The target is the bacterial immunity protein Imm1: MSQPWVILTRRYGGDTRSPSVAQLAEAVAELYHEILPGMTENDYAEHGAASLCHGFDDGPMYVLEVDRLREVTWEEWGDQDYEQELAPPRRMREVTEDQALRLWSWLAEGQIDRVRSLPWE

The starting binder is a nanobody: QVQLQESGGGLVQAGGSLRLSCAASGSTSSILDMGWYRQAPGKEREFVATISSAGFTYYADSVKGRFTISRDNAKNTVYLQMNSLKPEDTAVYYCAVRLLRNGRLPPNPSYWGQGTQVTVSS

Co-folded model of the target and the binder:
């Protein structure tokens, strides 16, 4: 059985394989609190979210996207190129920083059923 | 399609510096980030640094303070200035880019260069 992989893609494009809790917390904090001079509206649209992916070689990929508007999206994909949607995306709004970190921590630990069963909208 | 060509590798003494370049050509308008990865013999490829189209940078902890990534958007070129080089920086360095796919940024780079060897002697 192949080892699952976990990748954090930060809002500006950097990735971290097997991120620590501290790295997850830093990524949430930069989404929620960072304001950078010179960013245009288009820059925010292209860099407004970070994603934690828990996937398997040639298998499904489960994604929690956290954005700077404090919305979290749960996604289930059959590939890592976002081509085969396995279920409609689910959203949660007004997610606090601590809640976002907890959600990402659960996904990083492979608690996929726990995340799937939350009261999504 | 995107083609990536790295240059600037070579042999350098510990404590020295090198500057890597990577030029992107082809369908470059959809490139969101450009970055550098490296792979030492017998090890997995690891992230080194990325820079977004807006100029935001991220670095692996092992290179923070020593390496600087920069980008020339007019030339579609990314640079990696590597200072205070150590023998453990010895690796093949790969340029990579990510494109949006269906409005999303995939977790792995879409295109890779062929790599350039960096060797740091003690």
């Amino acid at each position: 059985m192949s080892q699952p992989w976990v990748i954090l893609t930060r809002r500006y494009g950097g990735d971290t394989r097997s991120p620590s809790v501290a790295q997850l917390a830093e990524a949430v904090a930069e989404l929620y609190h960072e304001i950078l001079p010179g960013m245009t509206e288009n820059d925010y649209a292209e860099h407004g979210a970070a994603s934690l992916c828990h996937g398997f070689d040639d298998g499904p990929m489960y994604v929690l996207e956290v954005d700077r508007l404090r919305e979290v999206t749960w996604e289930e994909w059959g590939d890592q190129d976002y081509e085969q949607e396995l279920a409609p995306p689910r959203r949660m709004r007004e997610v606090t920083e601590d809640q976002a970190l907890r959600l990402w921590s659960w996904l990083a630990e492979g608690q996929i059923d726990r995340v799937r069963s939350l009261p999504w909208e | 399609q995107v083609q990536l060509q790295e240059s600037g590798g070579g042999l350098v003494q510990a404590g020295g510096s090198l500057r890597l370049s990577c030029a992107a050509s082809g369908s470059t308008s959809s490139i969101l980030d450009m970055g550098w990865y490296r792979q030492a013999p017998g090890k997995e490829r690891e992230f080194v640094a990325t820079i977004s189209s807006a100029g935001f940078t991220y670095y692996a902890d092992s290179v923070k303070g020593r390496f600087t990534i920069s980008r020339d958007n007019a030339k579609n070129t990314v640079y990696l200035q590597m200072n205070s080089l150590k023998p453990e920086d010895t690796a093949v360095y790969y340029c990579a880019v990510r494109l949006l796919r269906n409005g999303r940024l995939p977790p792995n780079p879409s295109y890779w260069g062929q790599g350039t060897q960096v060797t740091v002697s003690s």

The site on Imm1 includes strand residues such as Trp5, Ile7, Arg10 and Asp15, loop residues such as Tyr12, His47 and Tyr82, and the helical Asp43 and Glu46. Numbering is sequential along each chain, without an antibody scheme. All structures and binding outcomes here are computed from models, not measured. Mutated residues belong to the binder, and the partners they touch belong to the target.

Trial 1. The starting design cannot be placed reliably on Imm1, so Pro107 in CDR3 has no known partners. What does P107D do?

Result: Computed binding goes down. The placement remains uncertain, so contacts offer no explanation.

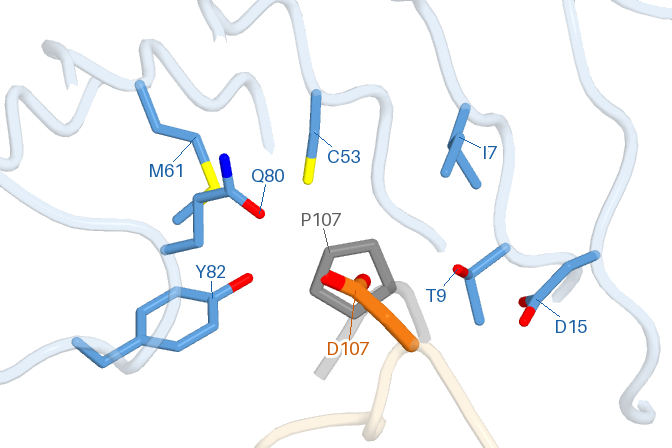
P107D near target Ile7, Cys53 and Met61, with the old side chain gray, the new one orange and target residues blue. These views use one predicted model apiece and draw its polar contacts as dashes; the text follows the consensus of the predictions, so the two can differ.

Trial 2. How does P107S, a small, uncharged replacement for the same proline, compare with the start?

Result: It is predicted to bind worse, again without a dependable structure to interpret. The start remains the running best.

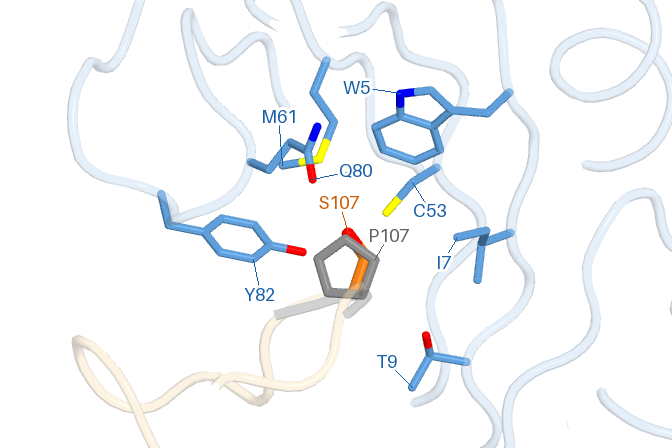
P107S with target Trp5, Ile7, Cys53 and Met61.

Trial 3. Asp33 in CDR1 and Ala54 in CDR2 likewise have no established contacts. What follows from D33T together with A54R?

Result: The predicted effect is strongly positive, and this becomes the running best. The binder now has a defined position, with Thr33 against Gly13 and Arg54 lying against Asp43 in a salt bridge. Trading negative charge for positive plausibly suits this acid-rich site, though neither mutation can be credited separately.

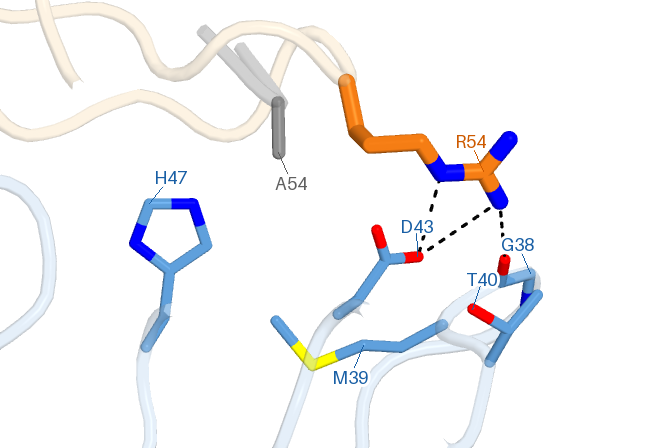
A54R with target Met39, Asp43 and His47.

Trial 4. In the running best, Pro107 nestles against Trp5, Ile7, Cys53 and Met61. How does P107Q fare?

Result: It is predicted to bind worse and is dropped. Gln107 hydrogen-bonds to Thr9 and touches Cys53 and Tyr82, but leaves Trp5, Ile7 and Met61, while other CDR3 contacts rearrange. A flexible polar residue probably suits this hydrophobic patch less well than proline's ring.

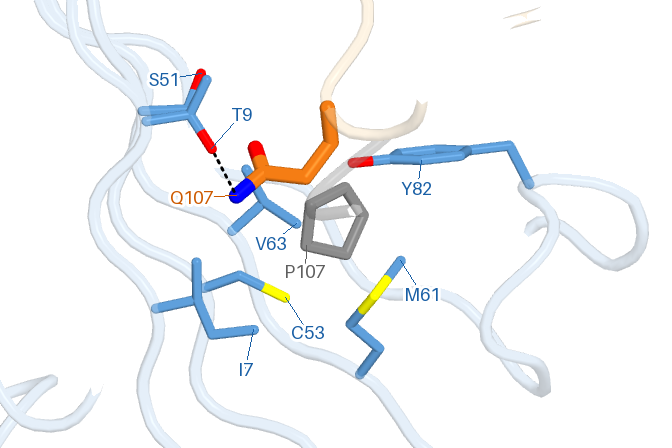
P107Q with target Ile7, Thr9, Cys53 and Tyr82.

Trial 5. Leu32 in CDR1 rests against His47. What happens with L32Y?

Result: Computed binding goes up, giving a new running best. Tyr32 still rests on His47 and adds hydrogen bonds to it and to the Glu46 backbone, a likely source of the gain. Elsewhere, binder Tyr58 gains contact with Tyr12, and binder Arg101 loses a salt bridge to Asp81.

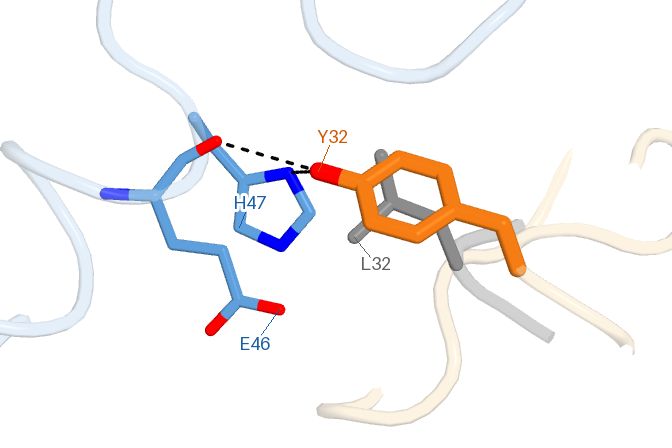
L32Y with target Glu46 and His47.

Trial 6. Pro107 still sits against Trp5, Ile7, Cys53 and Met61. What does P107D do in this background?

Result: The design is predicted to bind far worse and can no longer be placed reliably. Burying a charge would be costly here, but since serine and glutamine also set predictions back, losing proline's shape and rigidity may be the common cause. Pro107 stays.

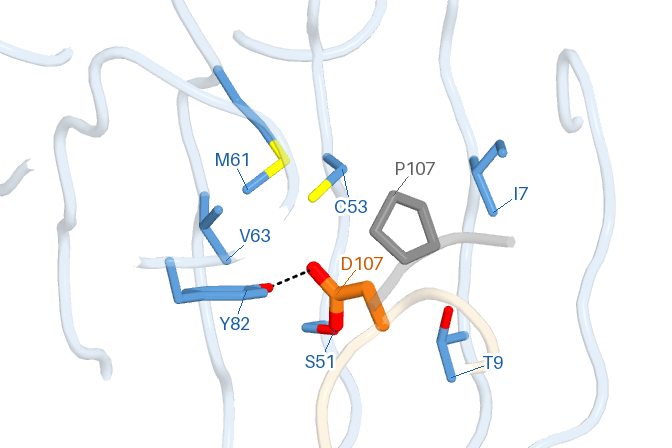
P107D with target Ile7, Cys53, Met61 and Val63.

Trial 7. Tyr58 in CDR2 hydrogen-bonds to Arg10 and lies against both Arg10 and Tyr12. What is the effect of Y58D?

Result: The predicted effect is positive, and Asp58 joins the running best. It gives up the ring's packing and forms a salt bridge with Arg10. Charge pairing appears to be worth more than bulk at this basic spot.

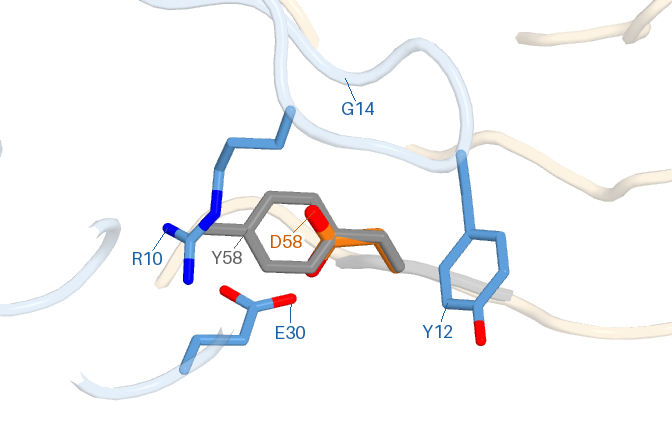
Y58D with target Arg10 and Tyr12.

Trial 8. Phe56 in CDR2 contacts Tyr12, Met39 and Asp43, and Asn108 in CDR3 hydrogen-bonds to Gln80. How do F56D and N108V fare together?

Result: Computed binding goes down sharply, and neither is kept. Asp56 retains only Tyr12, while Val108 merely grazes Ile7. Lost aromatic packing, an acid placed near Asp43 and the missing hydrogen bond could each contribute.

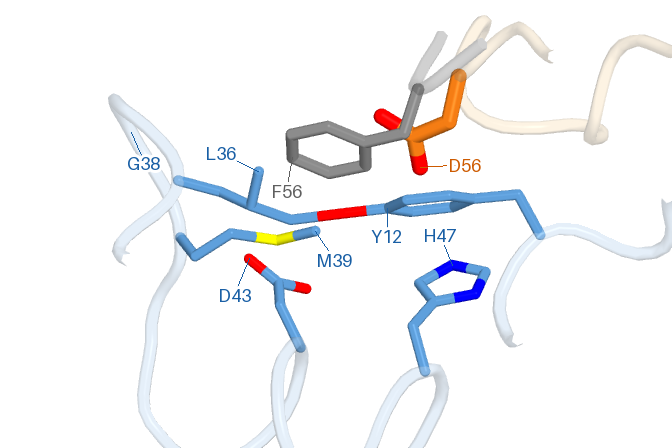
F56D with target Tyr12, Met39 and Asp43.

Trial 9. Thr50 in CDR2 touches Tyr12 and Gly13 and hydrogen-bonds to the Tyr12 backbone. Arg98 in CDR3 lies on Gly13, hydrogen-bonds to its backbone and forms a salt bridge with Asp15. What do T50V and R98A do?

Result: The pair is predicted to bind worse and is set aside. Val50 touches Gly13 and Gly14 but has no hydroxyl to offer, and Ala98 makes no lasting contact. The lost polar bonds probably matter, although the two effects cannot be separated.

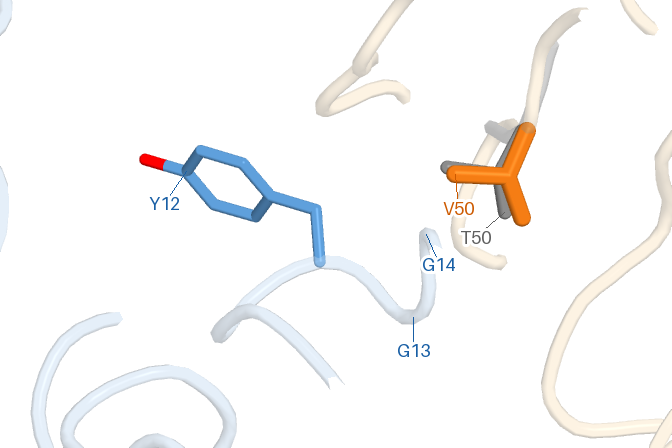
T50V with target Tyr12, Gly13 and Gly14.

Trial 10. Arg101 in CDR3 leans on Asp81 and forms a salt bridge with Glu83. What comes of R101N?

Result: Computed binding is essentially unchanged, so the running best keeps arginine. Asn101 hydrogen-bonds to the Asp81 backbone, and binder Pro107 gains contact with Gln80. Either these compensate or the salt bridge contributes little.

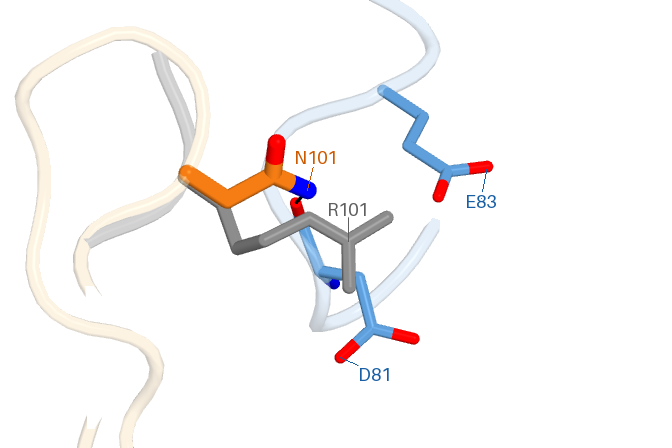
R101N with target Asp81 and Glu83.

Trial 11. Phe56 contacts Tyr12, Met39 and Asp43, while Arg104 in CDR3 lies along Glu75, Trp77 and Tyr82, pairing its charge with Glu75. What about F56L with R104F?

Result: The predicted effect is negative, and both are discarded. Leu56 touches Tyr12, Met39 and His47. Phe104 keeps the aromatic neighbours but loses Glu75, and binder Arg98 loses its hydrogen bond to Gly13. The missing salt bridge or the smaller residue at 56 may be responsible, despite a new bridge from binder Arg54 to Glu46.

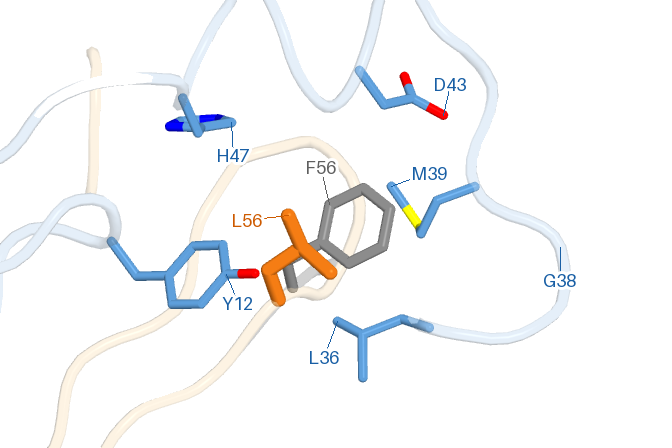
F56L with target Tyr12, Met39 and His47.

Trial 12. Pro106 in CDR3 sits against Tyr82. How does P106V compare with the running best?

Result: It is predicted to bind much worse, so proline remains. Val106 only brushes Gln80, Asp81 and Tyr82, and binder Tyr32 loses its hold on Glu46 and His47. Such a distant change suggests that proline shapes the loop and thereby helps seat the whole binder.

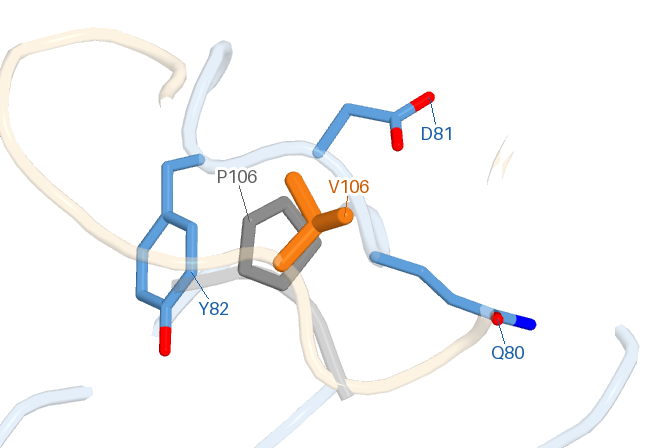
P106V with target Gln80, Asp81 and Tyr82.

Trial 13. Phe56 contacts Tyr12, Met39 and Asp43, and Leu105 in CDR3 touches Thr9. What happens with F56V and L105K?

Result: Computed binding goes down steeply, and the running best stands. Val56 touches Tyr12 and His47 but not Met39 or Asp43, and Lys105 makes only glancing contacts. Binder Tyr32 loses its hydrogen bonds, and binder Phe47 leaves Asp15. Poorer hydrophobic packing at either mutated position could explain this.

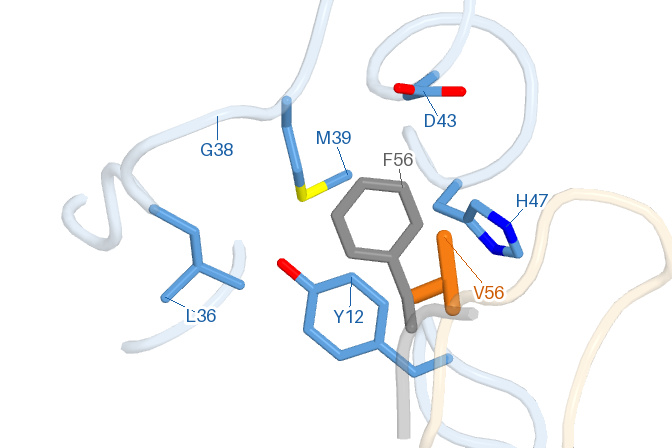
F56V with target Tyr12, Met39 and His47.

Trial 14. Leu99 in CDR3 has no persistent partner on Imm1. What does L99E do?

Result: The predicted effect is neutral, and the mutation is not carried forward. Glu99 also stays clear of the target, which probably explains why the added charge is tolerated.

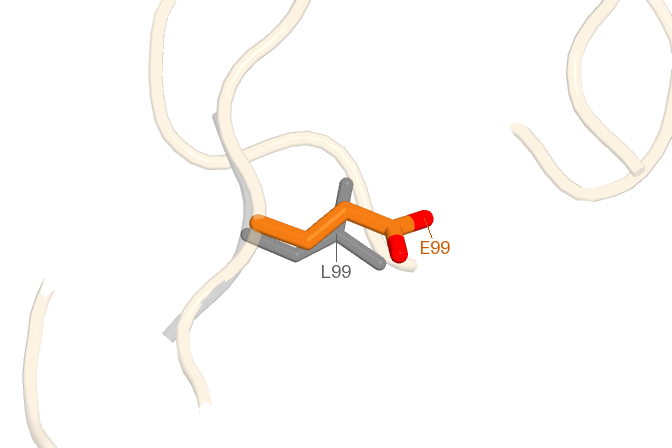
L99E, with no target residue near enough to be drawn.

Trial 15. Thr50 fits against Tyr12 and Gly13, hydrogen-bonding to the Tyr12 backbone. How does T50F fare?

Result: It is predicted to bind far worse and is not kept. Phe50 touches Tyr12, Gly13 and Gly14 but, like valine, cannot make the hydrogen bond. Binder Tyr32 also loses Glu46 and His47, suggesting that the bulky ring nudges the binder out of position.

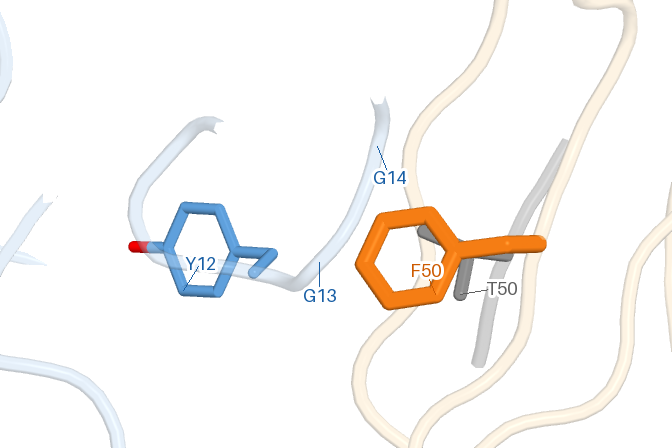
T50F with target Tyr12, Gly13 and Gly14.

The best design overall comes from trial 7, carries L32Y, D33T, A54R and Y58D, and is predicted to bind far better than the start, with a confidently modelled interface: QVQLQESGGGLVQAGGSLRLSCAASGSTSSIYTMGWYRQAPGKEREFVATISSRGFTDYADSVKGRFTISRDNAKNTVYLQMNSLKPEDTAVYYCAVRLLRNGRLPPNPSYWGQGTQVTVSS

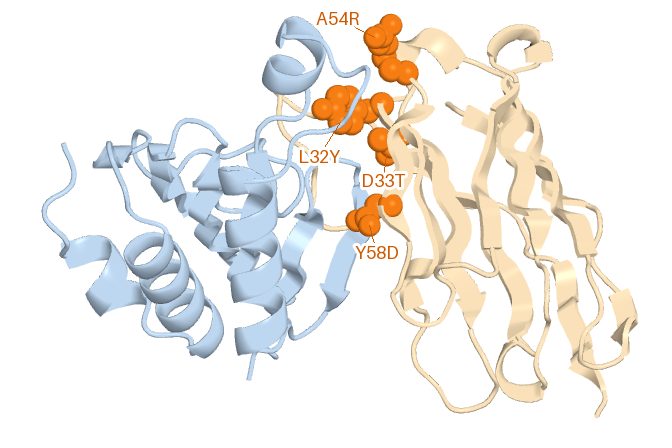
The final complex, with Imm1 pale blue, the binder pale orange and side chains that differ from the start as orange spheres.

Against Imm1, the predictions favor charges matched to their local partners. Single mutations support an acid at binder position 58 for target Arg10, and a tyrosine at 32 that both packs on His47 and hydrogen-bonds there and at Glu46. Binder arginines 54, 98 and 104 meet target Asp43, Asp15 and Glu75, though each was changed only alongside another residue. The same caution applies to binder Thr33, aromatic Phe56, hydrophobic Leu105 and polar Asn108.

The predictions also favor keeping binder Pro106 against Tyr82, Pro107 on the hydrophobic patch of Trp5, Ile7, Cys53 and Met61, and a small hydrogen-bonding residue at 50 beside the Tyr12 backbone. Binder framework residues Tyr37 and Phe47 add contacts around target Asp15, while binder Asp61 lies near the like-charged Glu26, an untested possible weakness. Positions 99 and 101 each tolerate the one change tried. The changes to avoid are polar residues at 107, loss of proline at 106, bulk at 50 and, less certainly, a smaller side chain at 56.